The target is an HNH endonuclease from Corynebacterium, possibly a single domain of it, and the starting design is an 83-residue minibinder with four helices.

Target sequence: MPHDVASKVVGRAGTLCEALPPASHCTGTAEVLHHRHLRSQGGKDTPSNLVHICTRCHDWIHNNPKDAADLGLIITRGRPSEKTKILRRSRWVTLSDDGEITPAGASEKASVVDQIDWGETTKWQL

Starting design: SKEEEIYSLLDEAARVAKEDPEEAFRLIKQAWRRFKELAKEISEEEAKEVLEEVKIKLRSVANGLLVKMGHEELLERLKEALQ

Predicted structure:
Amino acid sequence: MPHDVASKVVGRAGTLCEALPPASHCTGTAEVLHHRHLRSQGGKDTPSNLVHICTRCHDWIHNNPKDAADLGLIITRGRPSEKTKILRRSRWVTLSDDGEITPAGASEKASVVDQIDWGETTKWQL
Amino acid sequence: SKEEEIYSLLDEAARVAKEDPEEAFRLIKQAWRRFKELAKEISEEEAKEVLEEVKIKLRSVANGLLVKMGHEELLERLKEALQ
């Protein structure tokens, strides 16, 4: 993998897992680079085709390929990665080969769960 | 254990979220009610630890729910379920 591509994807992710999918115990820490379109199937080493994710999310993707495809974490044949939206940290986006993130639906706000005022929501006990 | 019952409800909510959002919200409401009851029985420190796990599981449920609904609707529905 070209160093320029890896640097763009790692820099885009920071230290936080880019996936956060359902039914996994995401650790929050980006640990592995995942190809959305598999390299063996013609997937390229490009920032739009790569996400930096935790190993728990990576395992979930492999164990749940149809659901992962619905989230854009897997791309099936014939679809360009720059045009295939992905649910990234609970927001629909497209990823460019330049390493940019473009909203593809709802705004670029934080995860819905993170938008909850937990201090207010738990004031009755905590 | 009561924690495991809460987690089991949220795990089920994540499993059904994409295909049956209303059931997912019902399970979230149940899990939250049980968390509120549990929080009366344990220390604040223990309750905060359980809450952090609840938040992690809710992110998984929310990701499934976003397949069929928008961010603003989901935020509104989650706020209601967590009363």
């Amino acid at each position: 993998m070209p160093h320029d591509v890896a640097s763009k994807v790692v820099g885009r992710a920071g230290t936080l897992c880019e996936a956060l999918p359902p039914a996994s115990h995401c650790t929050g820490t980006a640990e592995v680079l995942h190809h959305r379109h598999l390299r063996s199937q013609g997937g390229k080493d490009t920032p739009s085709n790569l996400v930096h994710i935790c190993t728990r999310c990576h395992d979930w993707i492999h164990n749940n390929p149809k659901d992962a495809a619905d989230l854009g974490l897997i791309i099936t044949r014939g679809r360009p990665s720059e045009k295939t939206k992905i649910l990234r940290r609970s927001r629909w986006v497209t990823l460019s080969d330049d390493g940019e993130i473009t909203p593809a639906g709802a705004s670029e706000k934080a995860s819905v769960v993170d938008q909850i005022d937990w201090g207010e929501t738990t004031k009755w006990q905590l | 254990s009561k924690e495991e019952e809460i987690y089991s409800l949220l795990d089920e909510a994540a499993r059904v979220a994409k295909e049956d959002p209303e059931e997912a919200f019902r399970l979230i409401k149940q899990a939250w009610r049980r968390f509120k009851e549990l929080a009366k029985e344990i220390s604040e420190e223990e309750a905060k630890e359980v809450l952090e796990e609840v938040k992690i599981k809710l992110r998984s449920v929310a990701n499934g729910l976003l397949v069929k609904m928008g961010h603003e609707e989901l935020l509104e529905r989650l706020k209601e379920a967590l009363q």

Every structure and binding effect described here is a computational prediction, not a measurement.

Binder helix 2 lies against the target's C-terminal stretch, with W32, F35, K36 and A39 around target W124. On helix 3, L51, K55 and L58 meet target W118, while R59 and N63 reach target D114 and S90, respectively. Helix 4 covers target V112, and K18 on helix 1 pairs with target D67 and D70. Each step makes replacements in the parent, the best binder so far.

## Step 1

The replacements are R to Y at position 59 and K to E at position 79. R59 rests on target V113 and forms a salt bridge with D114; K79, on helix 4, has no steady contact. Given these changes, the binder is predicted to bind far better, and both carry forward.

Y59 keeps target V113, adds L20 and R89, and hydrogen-bonds to D114 and, through its backbone, S90. E79 remains free. The ring plausibly ties together separate target segments, though this step does not isolate it.

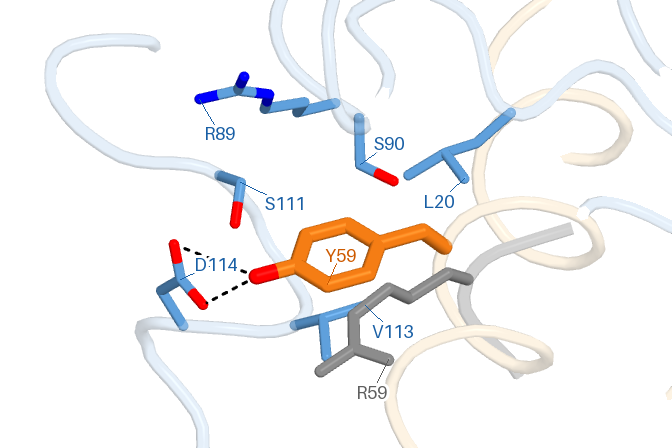
R to Y at position 59, with the old side chain gray, the new one orange, and target residues including L20, R89, V113 and D114 blue. These views use one predicted model apiece and draw its polar contacts as dashes; some don't hold up in repeat predictions, and the text doesn't count them.

## Step 2

Helix 3 takes S to Q at position 60 and L to V at position 66. S60 hydrogen-bonds to the backbone of target L20 and P21; L66 touches target L87 and S90. Predicted outcome: essentially no change in affinity. The parent stays.

Q60 hydrogen-bonds to target P21, S24 and C26, but V66 keeps only L87, and binder K18 loses target D70. Gains and losses may cancel.

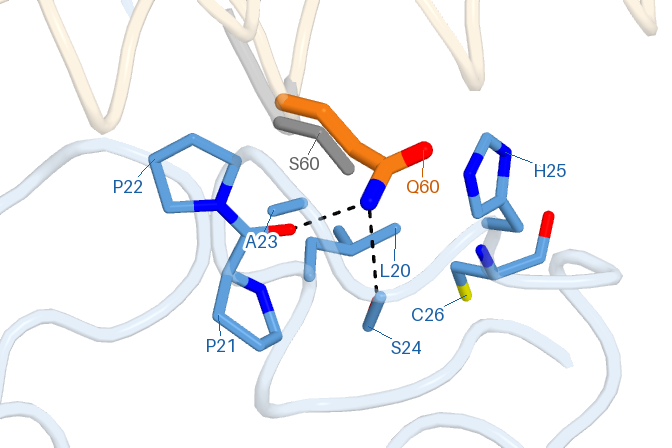
S to Q at position 60, beside target L20 through C26.

## Step 3

This step makes E to K at position 44 and Y to K at position 59. E44, on helix 3, grazes target L126; Y59 spans target L20, R89 and V113. With both made, predicted binding is far poorer.

K59 holds target V113 and pairs with D114 but gives up L20 and R89, and binder I56 loses target G28. A salt bridge seems a poor substitute for the ring's packing.

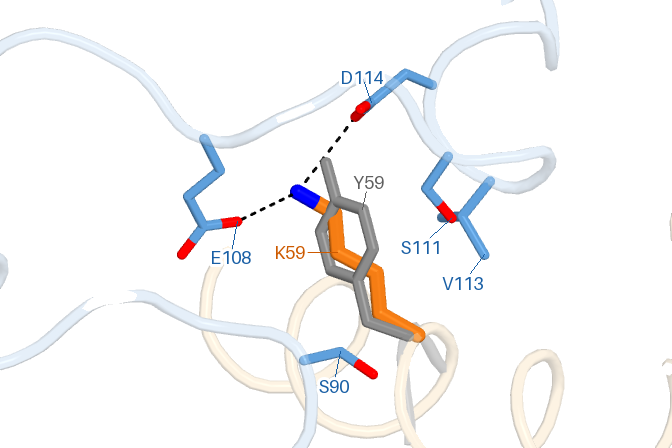
Y to K at position 59 near target V113 and D114, with the old binder laid onto the new pose.

## Step 4

Next come Y to R at position 59, replacing the ring against target L20 and R89, and S to T at position 60, replacing a hydrogen-bond partner of the target backbone. The binder is expected to bind far worse.

R59 pairs with target D114 but misses L20 and R89, while T60 leans on P21 and P22 without serine's hydrogen bonds. Either could loosen the hold on this loop.

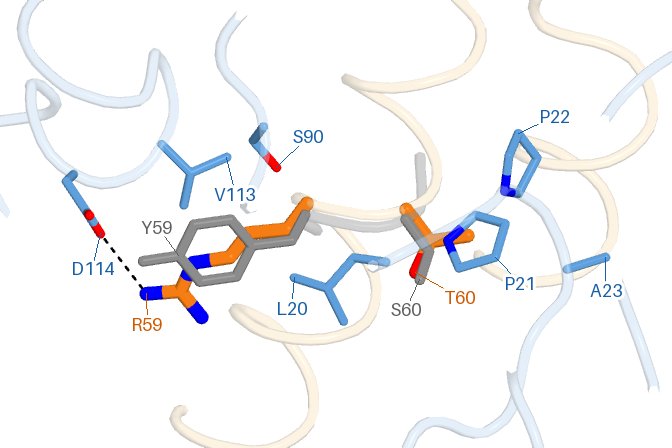
Y to R at position 59 and S to T at position 60, with target L20, P21, P22 and D114.

## Step 5

The replacements are A to M at position 14 and F to Y at position 35. A14, on helix 1, touches target P22, and F35 meets target W124. Predicted outcome: a large loss of affinity.

No reliable pose emerges. Methionine may crowd the proline, or the added hydroxyl may be awkward to bury.

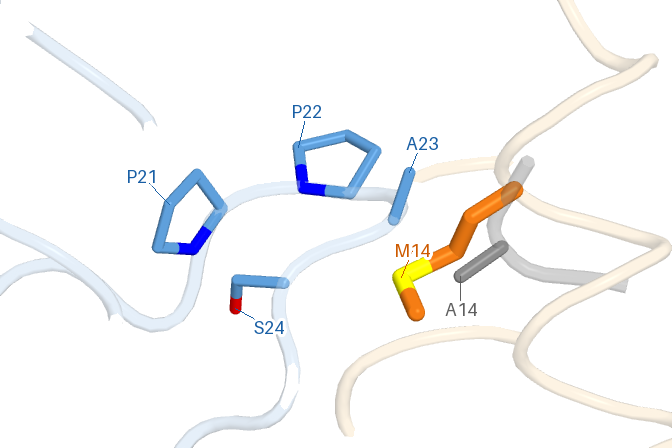
A to M at position 14 near target P22, laid onto the parent's pose.

## Step 6

K to H at position 40 accompanies S to L at position 60. K40, on helix 2, brushes target Q125; S60 bonds to the backbone of target L20 and P21. With these replacements, modelled binding is far poorer.

The binder's placement is uncertain. Unlike serine or glutamine, leucine offers no side-chain hydrogen bond to the loop, which may contribute.

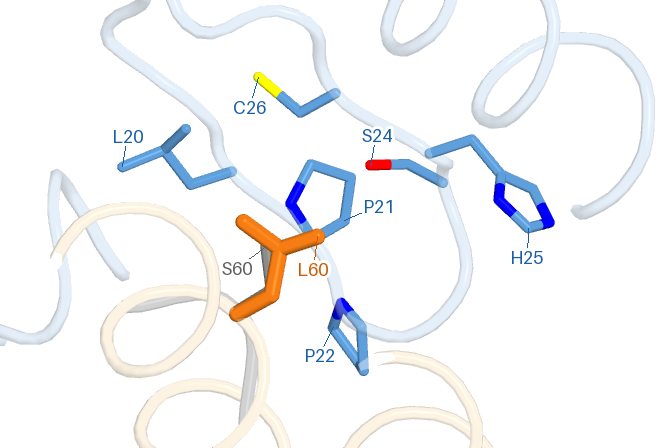
S to L at position 60, with target L20, P21 and C26.

## Step 7

This step makes K to R at position 18 and A to I at position 47. K18 pairs with target D67 and D70; A47, on helix 3, has no lasting contact. The binder is predicted to bind far worse.

There is no dependable pose to explain this. The charge is preserved, so arginine's shape or isoleucine's bulk within the binder might be responsible.

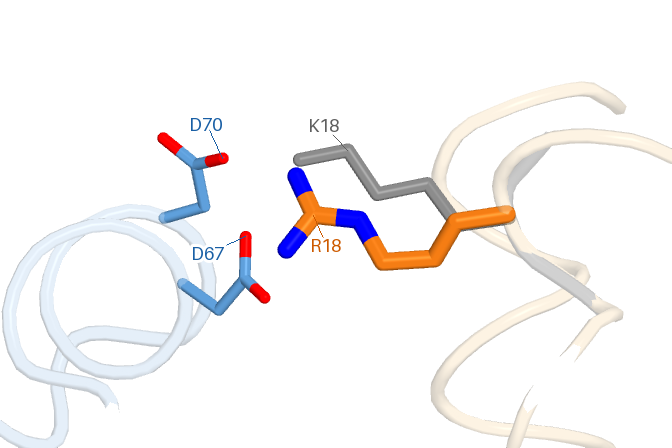
K to R at position 18 near target D67 and D70, laid onto the parent's pose.

## Step 8

The replacements are W to V at position 32 and L to V at position 74. W32 covers target W118, T121, T122 and W124; L74, on helix 4, touches target V112. Predicted outcome: a gain of affinity. This variant becomes the parent.

V32 keeps only target W124, and V74 hardly reaches V112. Binder L66 and H71 gain backbone hydrogen bonds with target W92 and S107, while two bonds to S90 disappear. The local contacts do not explain the gain; the binder may settle differently.

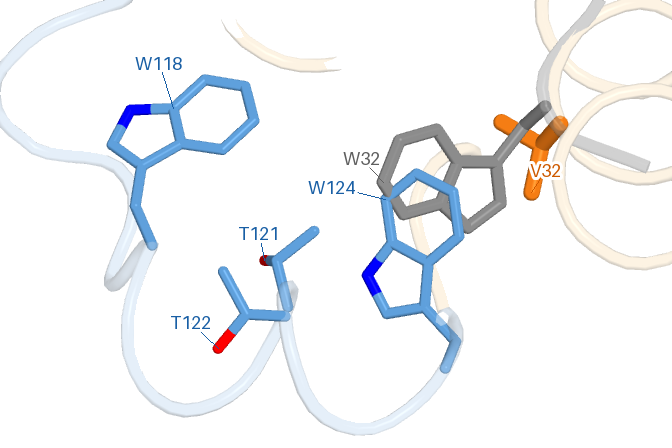
W to V at position 32, with target W118, T121, T122 and W124.

## Step 9

Helix 3 takes Y to F at position 59 and N to I at position 63. Y59 hydrogen-bonds to target D114, and N63 to the backbone of target A19, L20 and S90. With both made, binding is expected to be far poorer.

No trustworthy pose results. Both side chains lose their polar groups, so missing hydrogen bonds are a likely cause, though their shares cannot be separated.

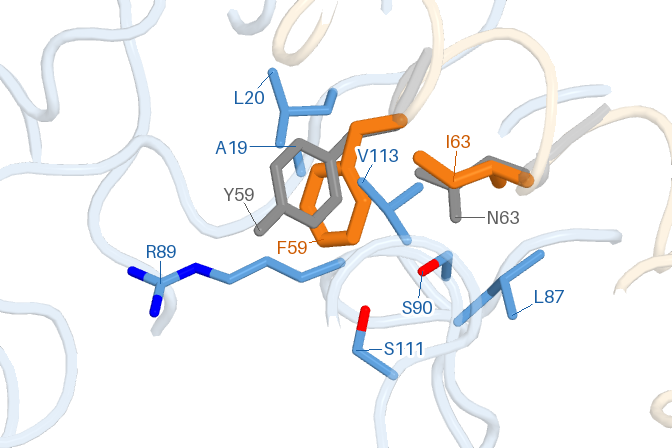
Y to F at position 59 and N to I at position 63 near target A19, L20 and S90, laid onto the parent's pose.

## Step 10

Next come V to W at position 32 and E to R at position 44. V32 touches target W124, and E44 has no steady partner. Given this pair, the binder is predicted to bind better, and both carry forward.

W32 covers target W118, T121 and T122, R44 lies against target L126, and binder A39 regains target W124. Broader coverage of the target's tail probably helps. This also hints that step 8 owes more to V74 than to V32.

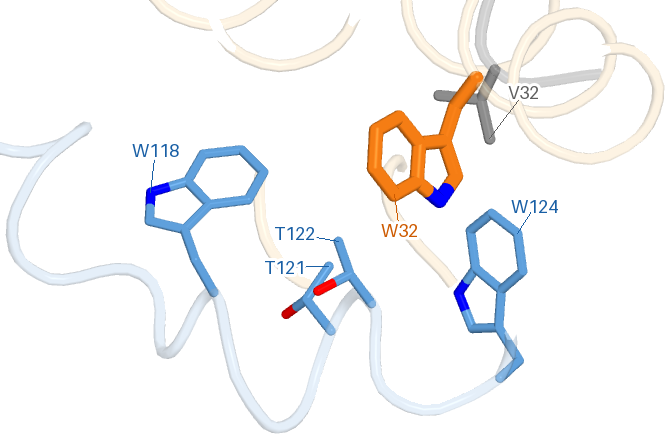
V to W at position 32, with target W118, T121, T122 and W124.

## Step 11

The replacements are I to K at position 56 and L to F at position 66, both on helix 3. I56 sits on target G28, and L66 among target L87, S90 and V112. Predicted outcome: a large loss of affinity.

The pose is unresolved. A charge against the glycine or an oversized ring at position 66 could each spoil a close fit.

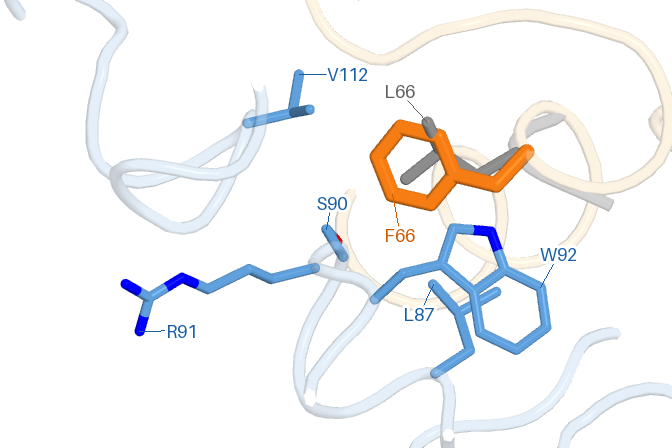
L to F at position 66 near target L87, S90 and V112, laid onto the parent's pose.

## Step 12

G to P at position 64 accompanies E to K at position 72. G64 skims target P22, and E72, on helix 4, touches target S107. With these made, computed binding is far poorer.

P64 rests on target P22, K72 has no stable contact, and binder D11 loses target H25. Proline may distort helix 3, although the charge reversal could also matter.

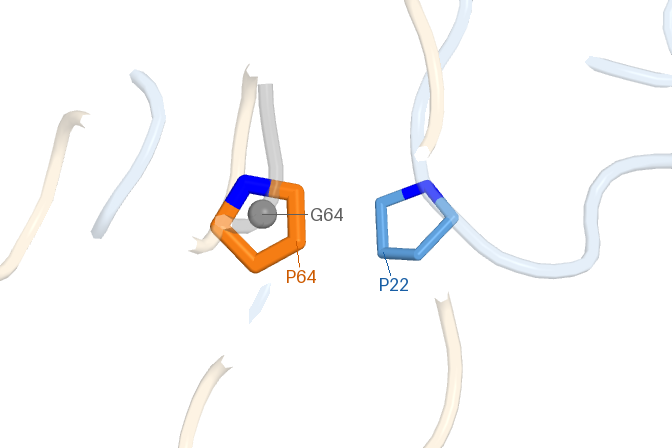
G to P at position 64, beside target P22.

## Step 13

This step makes R to E at position 44 and E to K at position 79. R44 lies on target L126; E79 grazes target Q115 and I116. The binder is predicted to bind about as well as before, and the parent stays.

Both new side chains make only glancing contact, and binder W32 adds target W124. These positions seem tolerant of either charge, pointing to Y59 and W32 as the likelier contributors in steps 1 and 10.

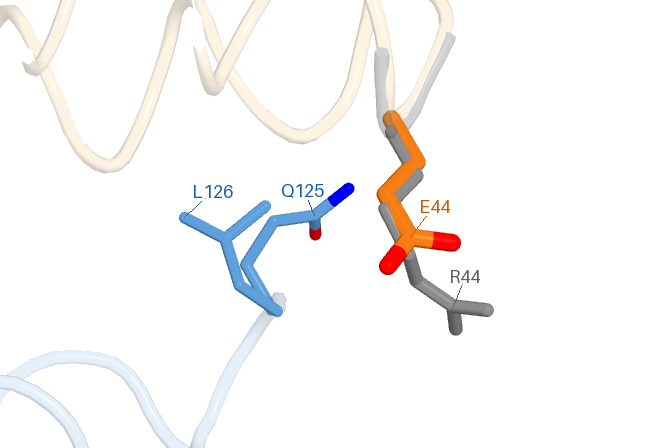
R to E at position 44, with target Q125 and L126.

## Step 14

The replacements are D to N at position 11 and V to L at position 74. D11, on helix 1, touches target H25, and V74 scarcely meets target V112. Predicted outcome: a large loss of affinity.

No credible pose is available. Earlier parents dock with L74, so losing the charge beside the histidine may matter, but neither replacement is isolated.

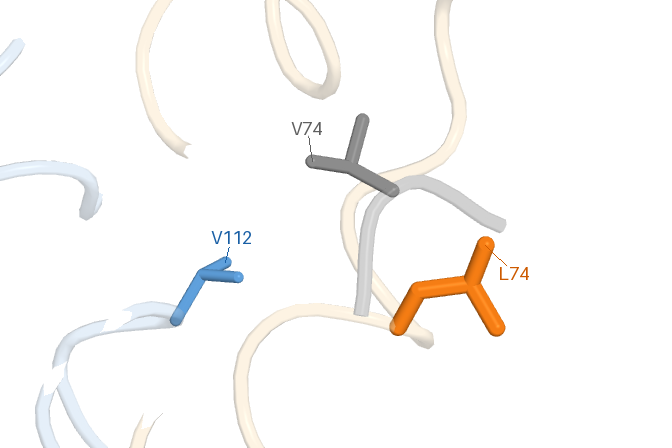
V to L at position 74 near target V112, laid onto the parent's pose.

## Step 15

Next come A to S at position 14 and Y to R at position 59. A14 meets target P22; Y59 contacts target L16, L20, R89 and V113. With both made, predicted binding is far poorer.

S14 adds a hydrogen bond to the backbone of target A23. R59 pairs with target D114 but loses L16 and R89, and binder I56 again leaves target G28. As in steps 3 and 4, the missing ring is the likely cause.

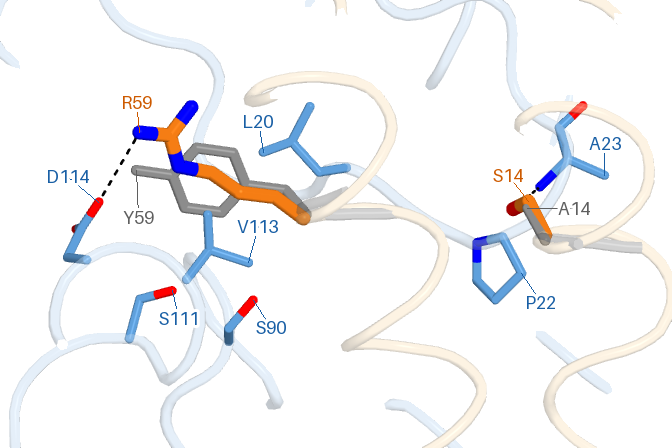
Y to R at position 59 and A to S at position 14, with target L20, P22, A23 and D114.

## Step 16

Y to W at position 59 accompanies L to T at position 75. Y59 lies among target L16, L20, R89 and V113 and bonds to D114; L75, on helix 4, covers target V112 and Q115. The binder is expected to bind far worse.

The complex cannot be placed with confidence. Tryptophan may be too bulky and lacks the hydroxyl, while threonine offers less nonpolar surface.

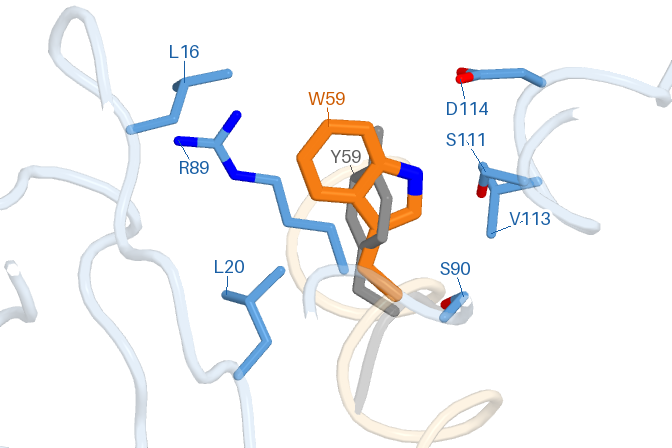
Y to W at position 59, with target L16, L20, R89 and D114.

## Step 17

The replacements are R to H at position 44 and N to M at position 63. R44 touches target L126; N63 bonds to the backbone of target A19, L20 and S90. Predicted outcome: a large loss of affinity.

The pose is again uncertain. Position 44 appears tolerant in step 13, so suspicion falls on the loss of asparagine's amide, which step 9 also removes.

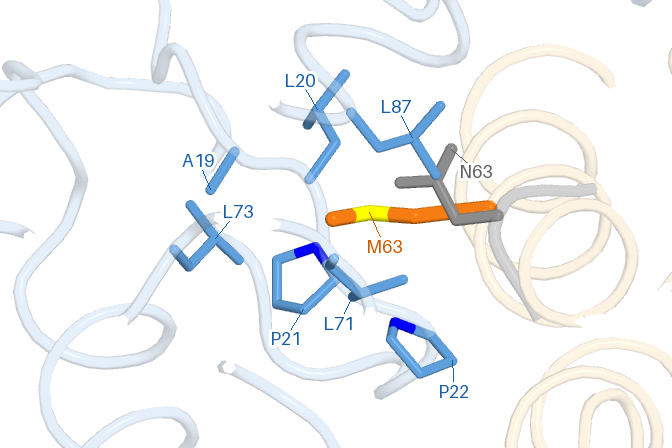
N to M at position 63, with target A19, L20 and L87.

## The resulting design

The best design comes from step 10 and is predicted to bind far better than the start. It carries E to R at position 44, R to Y at position 59, L to V at position 74 and K to E at position 79.

Final sequence: SKEEEIYSLLDEAARVAKEDPEEAFRLIKQAWRRFKELAKEISREEAKEVLEEVKIKLYSVANGLLVKMGHEEVLERLEEALQ

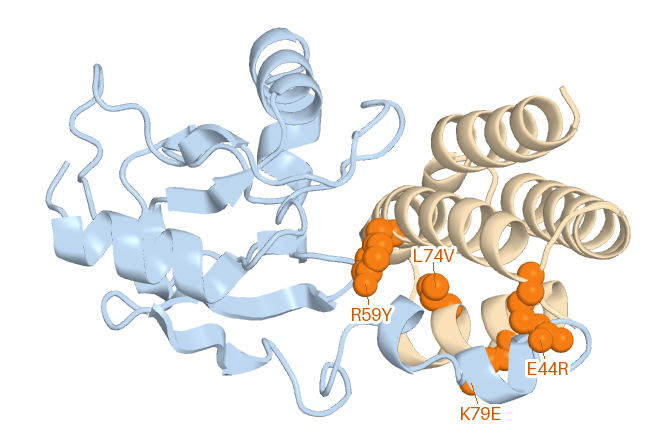
The final complex, with the target pale blue, the binder pale orange, and side chains that differ from the start as orange spheres.

## What the target wants

The predictions favor an interface centered on binder helix 3. Position 59 is best served by tyrosine, whose ring fits among target L16, L20, R89 and V113 while it hydrogen-bonds to D114. Nearby target loops suit side chains that bond to their backbone: asparagine at binder position 63, and serine or perhaps glutamine at 60.

Around this center, the favored designs keep nonpolar packing: binder W32 and F35 against the target's tail, I56 on target G28, and L66 and L75 around target V112. They retain binder D11, A14 and K18 and appear to prefer valine at 74, while 44 and 79 seem to accept either charge.

Because the replacements come in pairs, individual cautions are inferences. The predictions argue against exchanging tyrosine at 59, even for another aromatic, against nonpolar side chains at 60 or 63, against extra bulk at 14 or 66, and against proline within helix 3.